# Mutating a nanobody against a Pseudomonas heme-binding protein

Target, a heme-binding protein from Pseudomonas: MKTKRVLGLADAELMLVASMEKATRENWKVSMAVVDEAGCLMTFRKLDGASVSSVQTAIEKARSAAVTRRPTKFFEDMVAEGRSGASMIHGVFPIEGGLPIVVEGEVVGGFAVSGLRSQLDIVLVETGLQALAAHQER

Starting nanobody: EVQLVESGGGLVQPGRSLTLSCAASGFDQEHTNMGWYRQAPGKQRELVAAIYGSSTYYADSVKGRFTISRDNAKNSIYLQMNSLRPEDTALYYCAAFDYLKFELYWGQGTQVTVSS

Predicted structure:
């Protein structure tokens, strides 16, 4: 049997707090989700003013990133290139805004944001990931 | 091999300006964000400014005074520090974060001292 590191709730909340602070400074209205390596929801935030559709979309993006081990943009690009069958793969959510959380080469979860243009959604994801990485070096 | 080389630190008087530079090499720029951290004596290292794709971040203590910029052709980032205060005194680190590998790289740091 192999051992592996798993994402803790404190790690997940640290990421969301950092991303929420950035979103608040920008007055961005989003939903944010962190899932574990199996795609199970660990923590979630719906900021006041975020659209109803952003709630489930953030969760699905995070799950897709964790279970496929790919950024959700990877599949968005496949669809844009004419591989529309990629959107039919079970567990895939082919819209940018979700990234896998990787520790020592292993995917330990997924983190996603929804509610903005996808380029800004991913900025918030990157913010939280960087905060966790910096915290772990303390 | 990732290398980050800071330059531009020094001793300056309060109210003056300084520009830090960081030359980077050895990593995939497509998945890497860059920024500046600082560590004052007896304090934890803090994020000062970062570039996240097309967006920027500034710590509250430096917002409006510091400006981060990137030159992709030179694979470099800069920190323009205006209206410097004694509390900006710290060792300033260039950092690069590969968000797909979850790897955070550091330079050796450049000292900024703001003193009369």
């Amino acid at each position: 049997m192999k051992t592996k590191r798993v994402l803790g709730l404190a790690d997940a909340e640290l990421m969301l707090v950092a991303s929420m602070e950035k979103a608040t400074r920008e007055n961005w209205k989003v939903s944010m989700a962190v899932v574990d390596e199996a795609g199970c929801l660990m923590t979630f935030r719906k900021l006041d003013g975020a659209s109803v559709s952003s709630v489930q979309t953030a969760i699905e993006k995070a799950r897709s990133a964790a279970v496929t081990r790919r950024p959700t943009k990877f599949f968005e690009d496949m669809v844009a290139e004419g591989r529309s069958g990629a959107s039919m793969i079970h567990g895939v959510f082919p819209i940018e805004g979700g990234l896998p959380i990787v520790v020592e080469g292993e995917v330990v979860g997924g983190f996603a944001v929804s509610g903005l243009r996808s380029q800004l959604d991913i900025v918030l994801v990157e913010t939280g990931l960087q905060a966790l990485a910096a915290h772990q070096e303390r | 091999e990732v290398q980050l080389v800071e330059s531009g630190g020094g001793l300056v008087q309060p109210g003056r300006s300084l520009t830090l530079s960081c030359a980077a090499s050895g990593f995939d720029q497509e998945h890497t964000n860059m920024g500046w951290y600082r560590q004052a004596p007896g304090k934890q290292r803090e994020l000062v400014a970062a570039i996240y794709g097309s967006s920027t971040y500034y710590a509250d203590s430096v917002k409006g005074r510091f400006t981060i910029s990137r030159d992709n052709a030179k694979n470099s980032i800069y920190l323009q520090m205006n209206s410097l205060r004694p509390e900006d005194t710290a060792l300033y680190y260039c950092a690069a974060f590969d968000y797909l590998k979850f790897e955070l790289y550091w330079g050796q740091g450049t000292q900024v001292t703001v003193s009369s």

The starting site centers on the target helix running through Val123, Glu126, Leu129, Gln130 and Ala133, with hydrophobic strand residues and the basic Lys22 and Arg25 nearby. Numbering is sequential along each chain, not an antibody scheme, and mutated residues always belong to the binder. Every structure and binding effect here is computed, not measured.

## Tyr52Leu/Tyr99Lys/Phe102Leu

Q: Tyr52 in CDR2 touches target Val123, Thr127 and Gln130. In CDR3, Tyr99 contacts target Leu99 and Glu126, and Phe102 covers the patch around target Leu129. Does this variant bind less or more avidly than the start?

A: Less avidly, by prediction. No reliable pose emerges to explain why, and the start remains the incumbent.

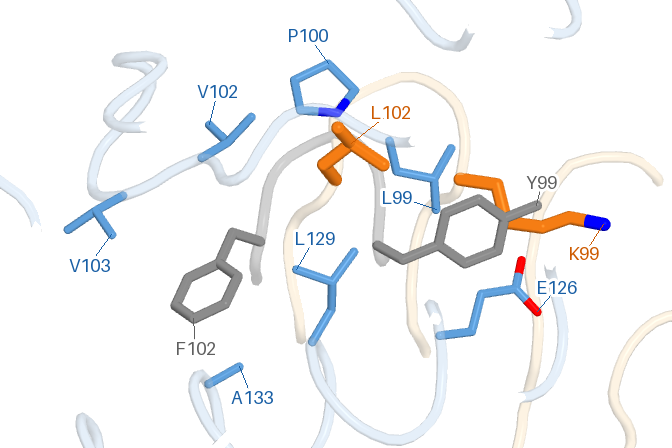
Phe102Leu and Tyr99Lys, with old side chains gray, new ones orange, and target residues including Leu99 and Leu129 blue. In every panel, a dashed line is a polar contact in that particular model; the description keeps to bonds found in a majority of the models.

## Leu100Thr/Phe102Leu

Q: In CDR3, Leu100 grazes target Pro71, Leu99 and Val102, while Phe102 contacts target Val102, Val103, Leu129, Leu132 and Ala133. What is the impact of replacing both?

A: Strongly positive, the model predicts, and this variant becomes the incumbent. Leu102 keeps the three helix contacts, and Thr100 brushes target Val102. The pose shifts, bringing binder Tyr52 against target Ile122 and Glu126. Smaller side chains may let the loop settle differently.

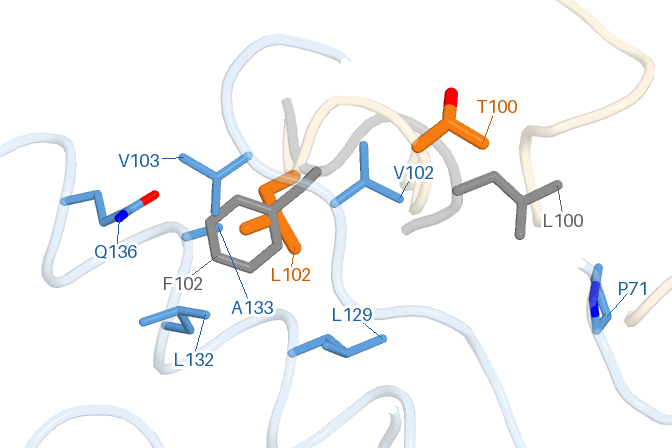
Phe102Leu and Leu100Thr with target Val102, Leu129 and Leu132.

## Tyr52Leu/Gly53Tyr/Tyr99Lys

Q: Tyr52 rests on target Ile122, Val123 and Glu126, Gly53 has no steady partner, and Tyr99 meets target Pro71 and Leu99. Do these mutations weaken the binder?

A: Yes, predicted binding is far weaker, with no dependable pose. Lysine may suit that hydrophobic spot poorly, though it is not tested alone.

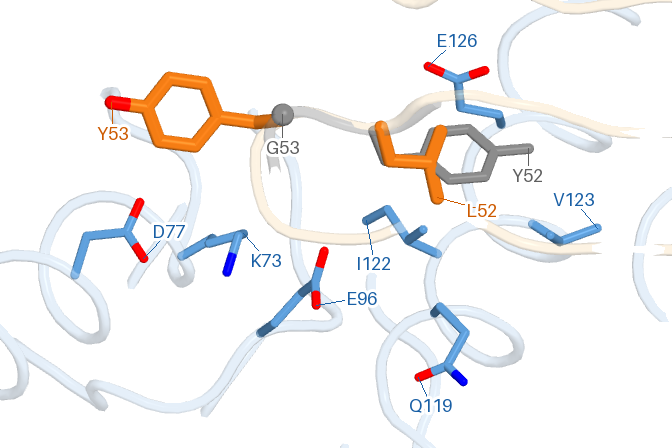
Tyr52Leu and Gly53Tyr overlaid on the earlier pose, with target Lys73, Ile122 and Val123.

## Gly53Tyr/Glu103Lys

Q: Neither Gly53 in CDR2 nor Glu103 in CDR3 steadily touches the target. Does this variant bind less or more avidly?

A: About equally in the model, so the incumbent stays. Tyr53 meets target Lys73, and Lys103 forms a salt bridge with target Glu137. Binder Tyr52 loses target Val123 and Glu126, perhaps cancelling those gains.

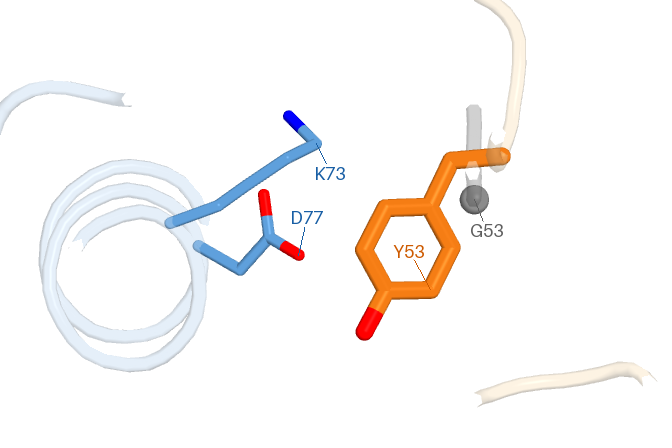
Gly53Tyr with target Lys73 and Asp77.

## Glu30Ser/Asn33Tyr

Q: In CDR1, Glu30 makes no lasting contact, while Asn33 hydrogen-bonds to target Glu126. How would you describe the impact of changing them?

A: Strongly negative, by computation, and the pose is uncertain. With the surrounding loops as they stand, a bulky ring may not make up for asparagine's hydrogen bond.

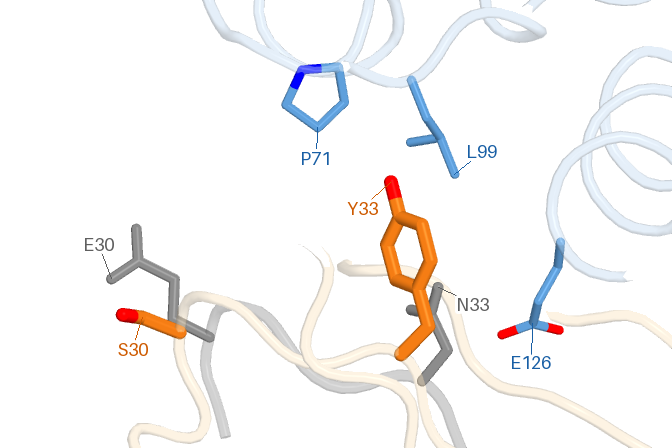
Asn33Tyr and Glu30Ser with target Pro71, Leu99 and Glu126.

## Tyr52Leu/Thr100Gln/Glu103Lys

Q: Tyr52 covers target Ile122, Val123 and Glu126, Thr100 skims target Val102, and Glu103 lacks a steady partner. Is this variant a weaker binder?

A: Yes, it is predicted to be weaker. Leu52 touches target Gln119 and Ile122, Gln100 still skims target Val102, and Lys103 pairs with target Glu137. Lost packing on target Val123 and Glu126 may outweigh the salt bridge.

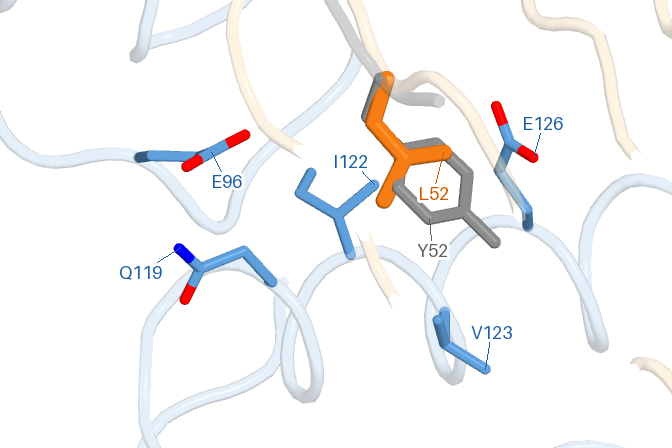
Tyr52Leu with target Gln119, Ile122, Val123 and Glu126.

## Phe97Asn/Tyr99Ile/Leu102Met

Q: In CDR3, Phe97 lies on target Glu126, Leu129 and Gln130, Tyr99 on target Pro71 and Leu99, and Leu102 on target Leu129, Leu132 and Ala133. Is binding less or more avid once they change?

A: Far less avid, by prediction. No trustworthy pose results, but removing two aromatic rings plausibly strips away central packing.

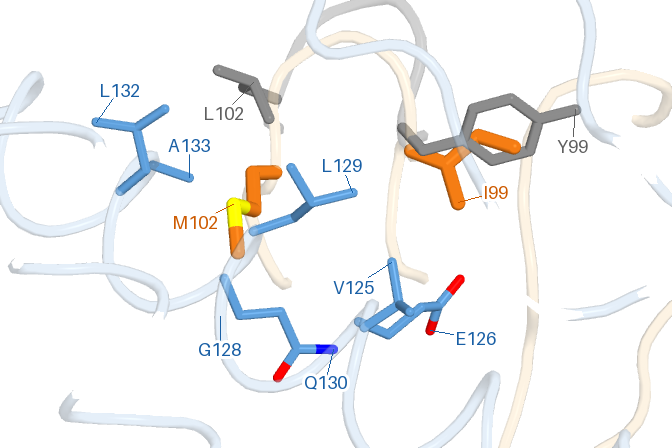
Leu102Met and Tyr99Ile overlaid on the earlier pose, with target Glu126, Leu129 and Leu132.

## Tyr52Glu/Ser54Lys/Tyr99Asn

Q: Tyr52 sits on the target helix, Ser54 hydrogen-bonds to target Lys73, and Tyr99 touches target Pro71 and Leu99. What is this variant's impact?

A: Sharply negative in the model, with no settled pose. Both rings disappear, and Lys54 might repel target Lys73.

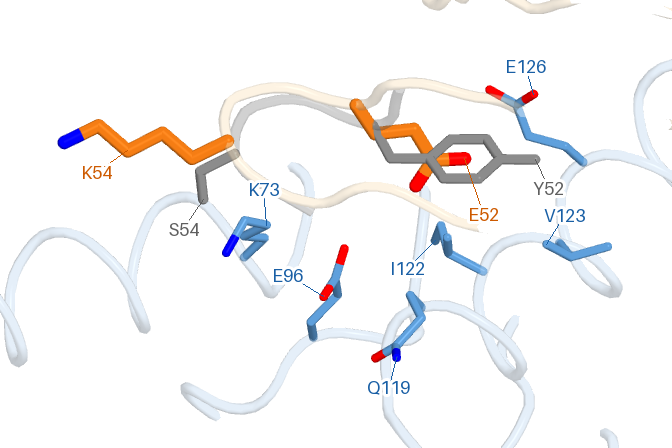
Tyr52Glu and Ser54Lys overlaid on the earlier pose, with target Lys73, Ile122 and Glu126.

## Tyr52Val/Tyr57His/Phe97Tyr

Q: Tyr52 and Phe97 both contact the target helix around Glu126, while Tyr57 in CDR2 meets target Trp28, Leu120 and Val123. Do these mutations weaken binding?

A: Yes, the predicted loss is large. Smaller CDR2 side chains or the added hydroxyl at 97 could disturb packing, but no reliable pose distinguishes these explanations.

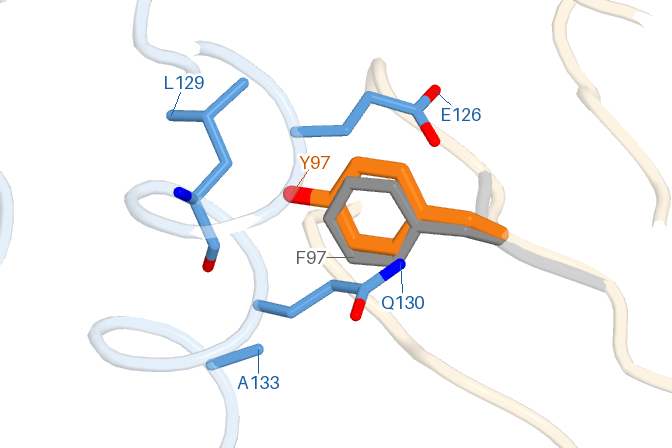
Phe97Tyr overlaid on the earlier pose, with target Glu126, Leu129 and Gln130.

## Phe97His/Thr100Val/Leu104Thr

Q: Phe97 covers target Glu126, Leu129 and Gln130, Thr100 grazes target Val102, and Leu104 touches target Gln130. Does this CDR3 variant bind less or more avidly?

A: Much less avidly, by computation, and its placement is unresolved. Greater polarity at 97 and 104 may weaken packing along the helix.

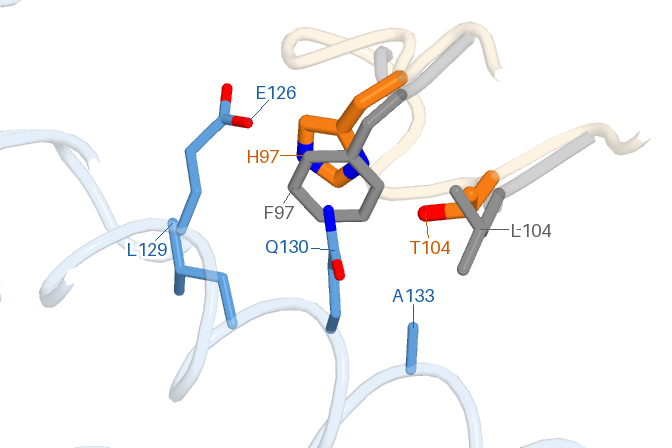
Phe97His and Leu104Thr overlaid on the earlier pose, with target Leu129, Gln130 and Ala133.

## Tyr52Leu/Ser55Asp

Q: In CDR2, Tyr52 contacts target Ile122, Val123 and Glu126, and Ser55 hydrogen-bonds to target Glu96. How does replacing them affect binding?

A: The predicted effect is strongly negative, without a dependable pose. In the incumbent's orientation, Asp55 would probably face the like charge of target Glu96.

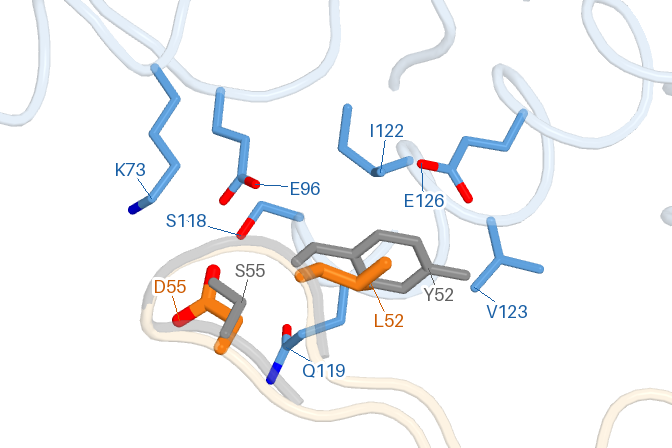
Tyr52Leu and Ser55Asp with target Glu96, Ile122 and Val123.

## Thr56Val/Leu102Gly/Leu104Met

Q: Thr56 in CDR2 brushes target Gln119, Leu102 covers target Leu129, Leu132 and Ala133, and Leu104 meets target Gln130. Is the binder weaker with these mutations?

A: Yes, far weaker in the model, which finds no convincing pose. Glycine presumably leaves the hydrophobic patch uncovered, though the other mutations may contribute.

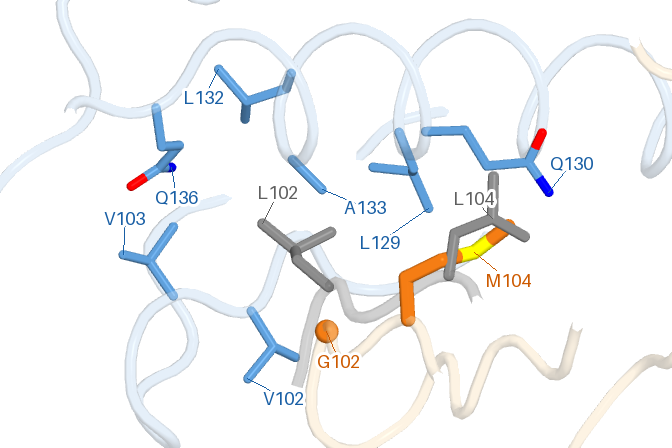
Leu102Gly and Leu104Met with target Leu129, Gln130 and Leu132.

## Tyr52Arg/Ser55Val/Thr100Glu

Q: Tyr52 lies on the target helix, Ser55 bonds to target Glu96, and Thr100 lightly touches target Val102. Does this variant bind less or more avidly?

A: Far less avidly, the prediction says, and the pose is undetermined. Valine cannot keep serine's side-chain hydrogen bond, and new charges may sit poorly beside nonpolar residues.

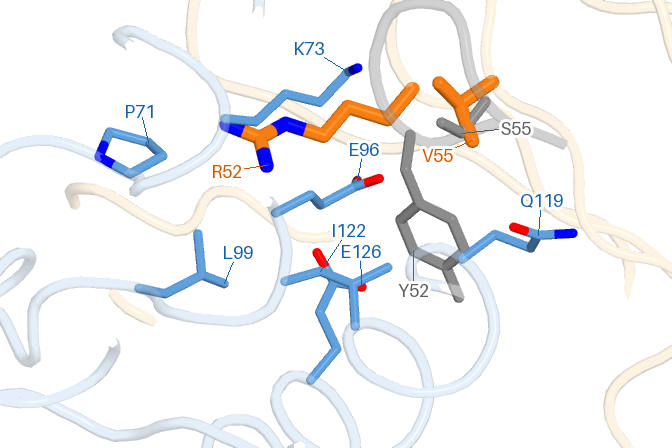
Tyr52Arg and Ser55Val overlaid on the earlier pose, with target Glu96, Ile122 and Glu126.

## Tyr52Leu/Tyr57Asp/Glu103Lys

Q: Tyr52 touches target Ile122, Val123 and Glu126, Tyr57 touches target Trp28, Leu120 and Val123, and Glu103 has no steady contact. What impact do these mutations have?

A: A strongly positive one, by prediction, making this the incumbent. The pose shifts: Asp57 lies against target Lys22 and forms a salt bridge with target Arg25, while Leu52 meets target Val123. Binder Ser55 leaves target Glu96 and, along with binder Thr56, hydrogen-bonds to target Lys22. Lys103 finds no steady partner.

Tyr52Leu and Glu103Lys lose ground when combined with Thr100Gln, so charge pairing by Asp57 is a plausible driver, although it is not isolated.

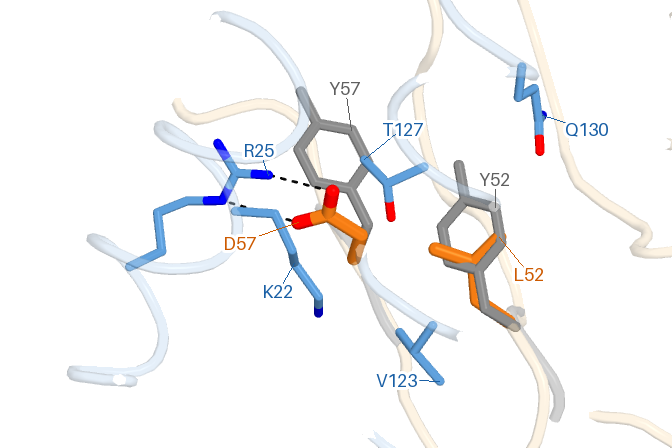
Tyr52Leu and Tyr57Asp with target Lys22, Arg25 and Val123, the old binder overlaid on the new pose.

## Asn33Tyr/Gly53Tyr/Ser55Asp

Q: Asn33 hydrogen-bonds to target Glu126, Gly53 lacks a lasting contact, and Ser55 meets target Lys22 and Val123. Do these mutations make a weaker binder?

A: No, a much stronger one in the model, and all three are kept. Tyr33 spans target Glu126, Thr127 and Gln130, hydrogen-bonding to the last, and Tyr53 touches target Gln119. Asp55 forms a salt bridge with target Lys22, despite target Glu26 nearby.

Each mutation also appears in an earlier losing variant. The shifted pose may explain the difference, since position 55 now faces a lysine.

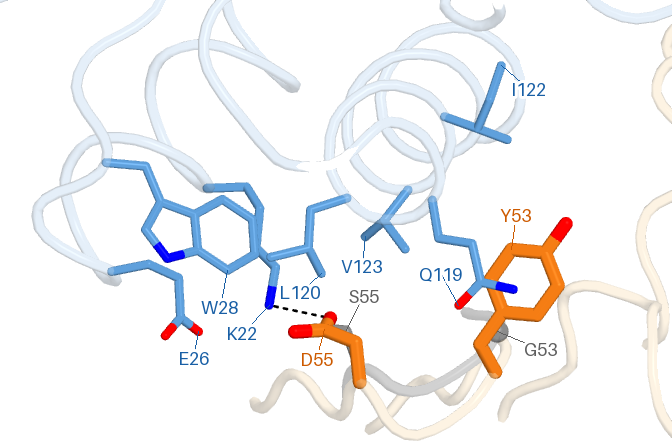
Ser55Asp and Gly53Tyr with target Lys22, Glu26 and Gln119.

## What the target wants

The best design combines Leu100Thr/Phe102Leu, Tyr52Leu/Tyr57Asp/Glu103Lys and Asn33Tyr/Gly53Tyr/Ser55Asp. It is predicted to bind far better than the start, with a confidently modelled interface.

Final nanobody: EVQLVESGGGLVQPGRSLTLSCAASGFDQEHTYMGWYRQAPGKQRELVAAILYSDTDYADSVKGRFTISRDNAKNSIYLQMNSLRPEDTALYYCAAFDYTKLKLYWGQGTQVTVSS

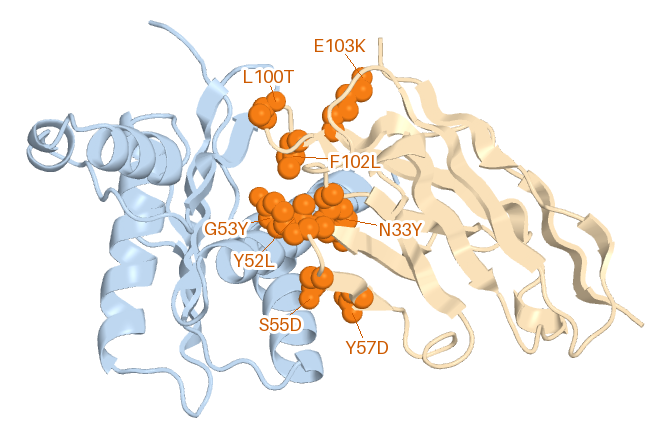
The final complex, with the target pale blue, the binder pale orange and side chains that differ from the start as orange spheres.

The predictions favor aromatic binder residues Phe97 and Tyr99 and aliphatic Leu102 and Leu104 over the target surface around Leu99, Leu129 and Ala133. Binder Tyr33 and Leu52 extend that packing along the helix. Framework residues Tyr37, Gln44 and Trp106 add hydrogen bonds to target Gln130, Arg138 and Glu137, respectively.

In CDR2, the predictions favor acidic side chains at 55 and 57 when they face target Lys22 and Arg25. They disfavor variants that replace binder Phe97 or Tyr99, cut position 102 to glycine, or put a charge at 52. Because the mutations come in groups, these preferences are inferences, and they appear to depend on the pose that neighboring residues support.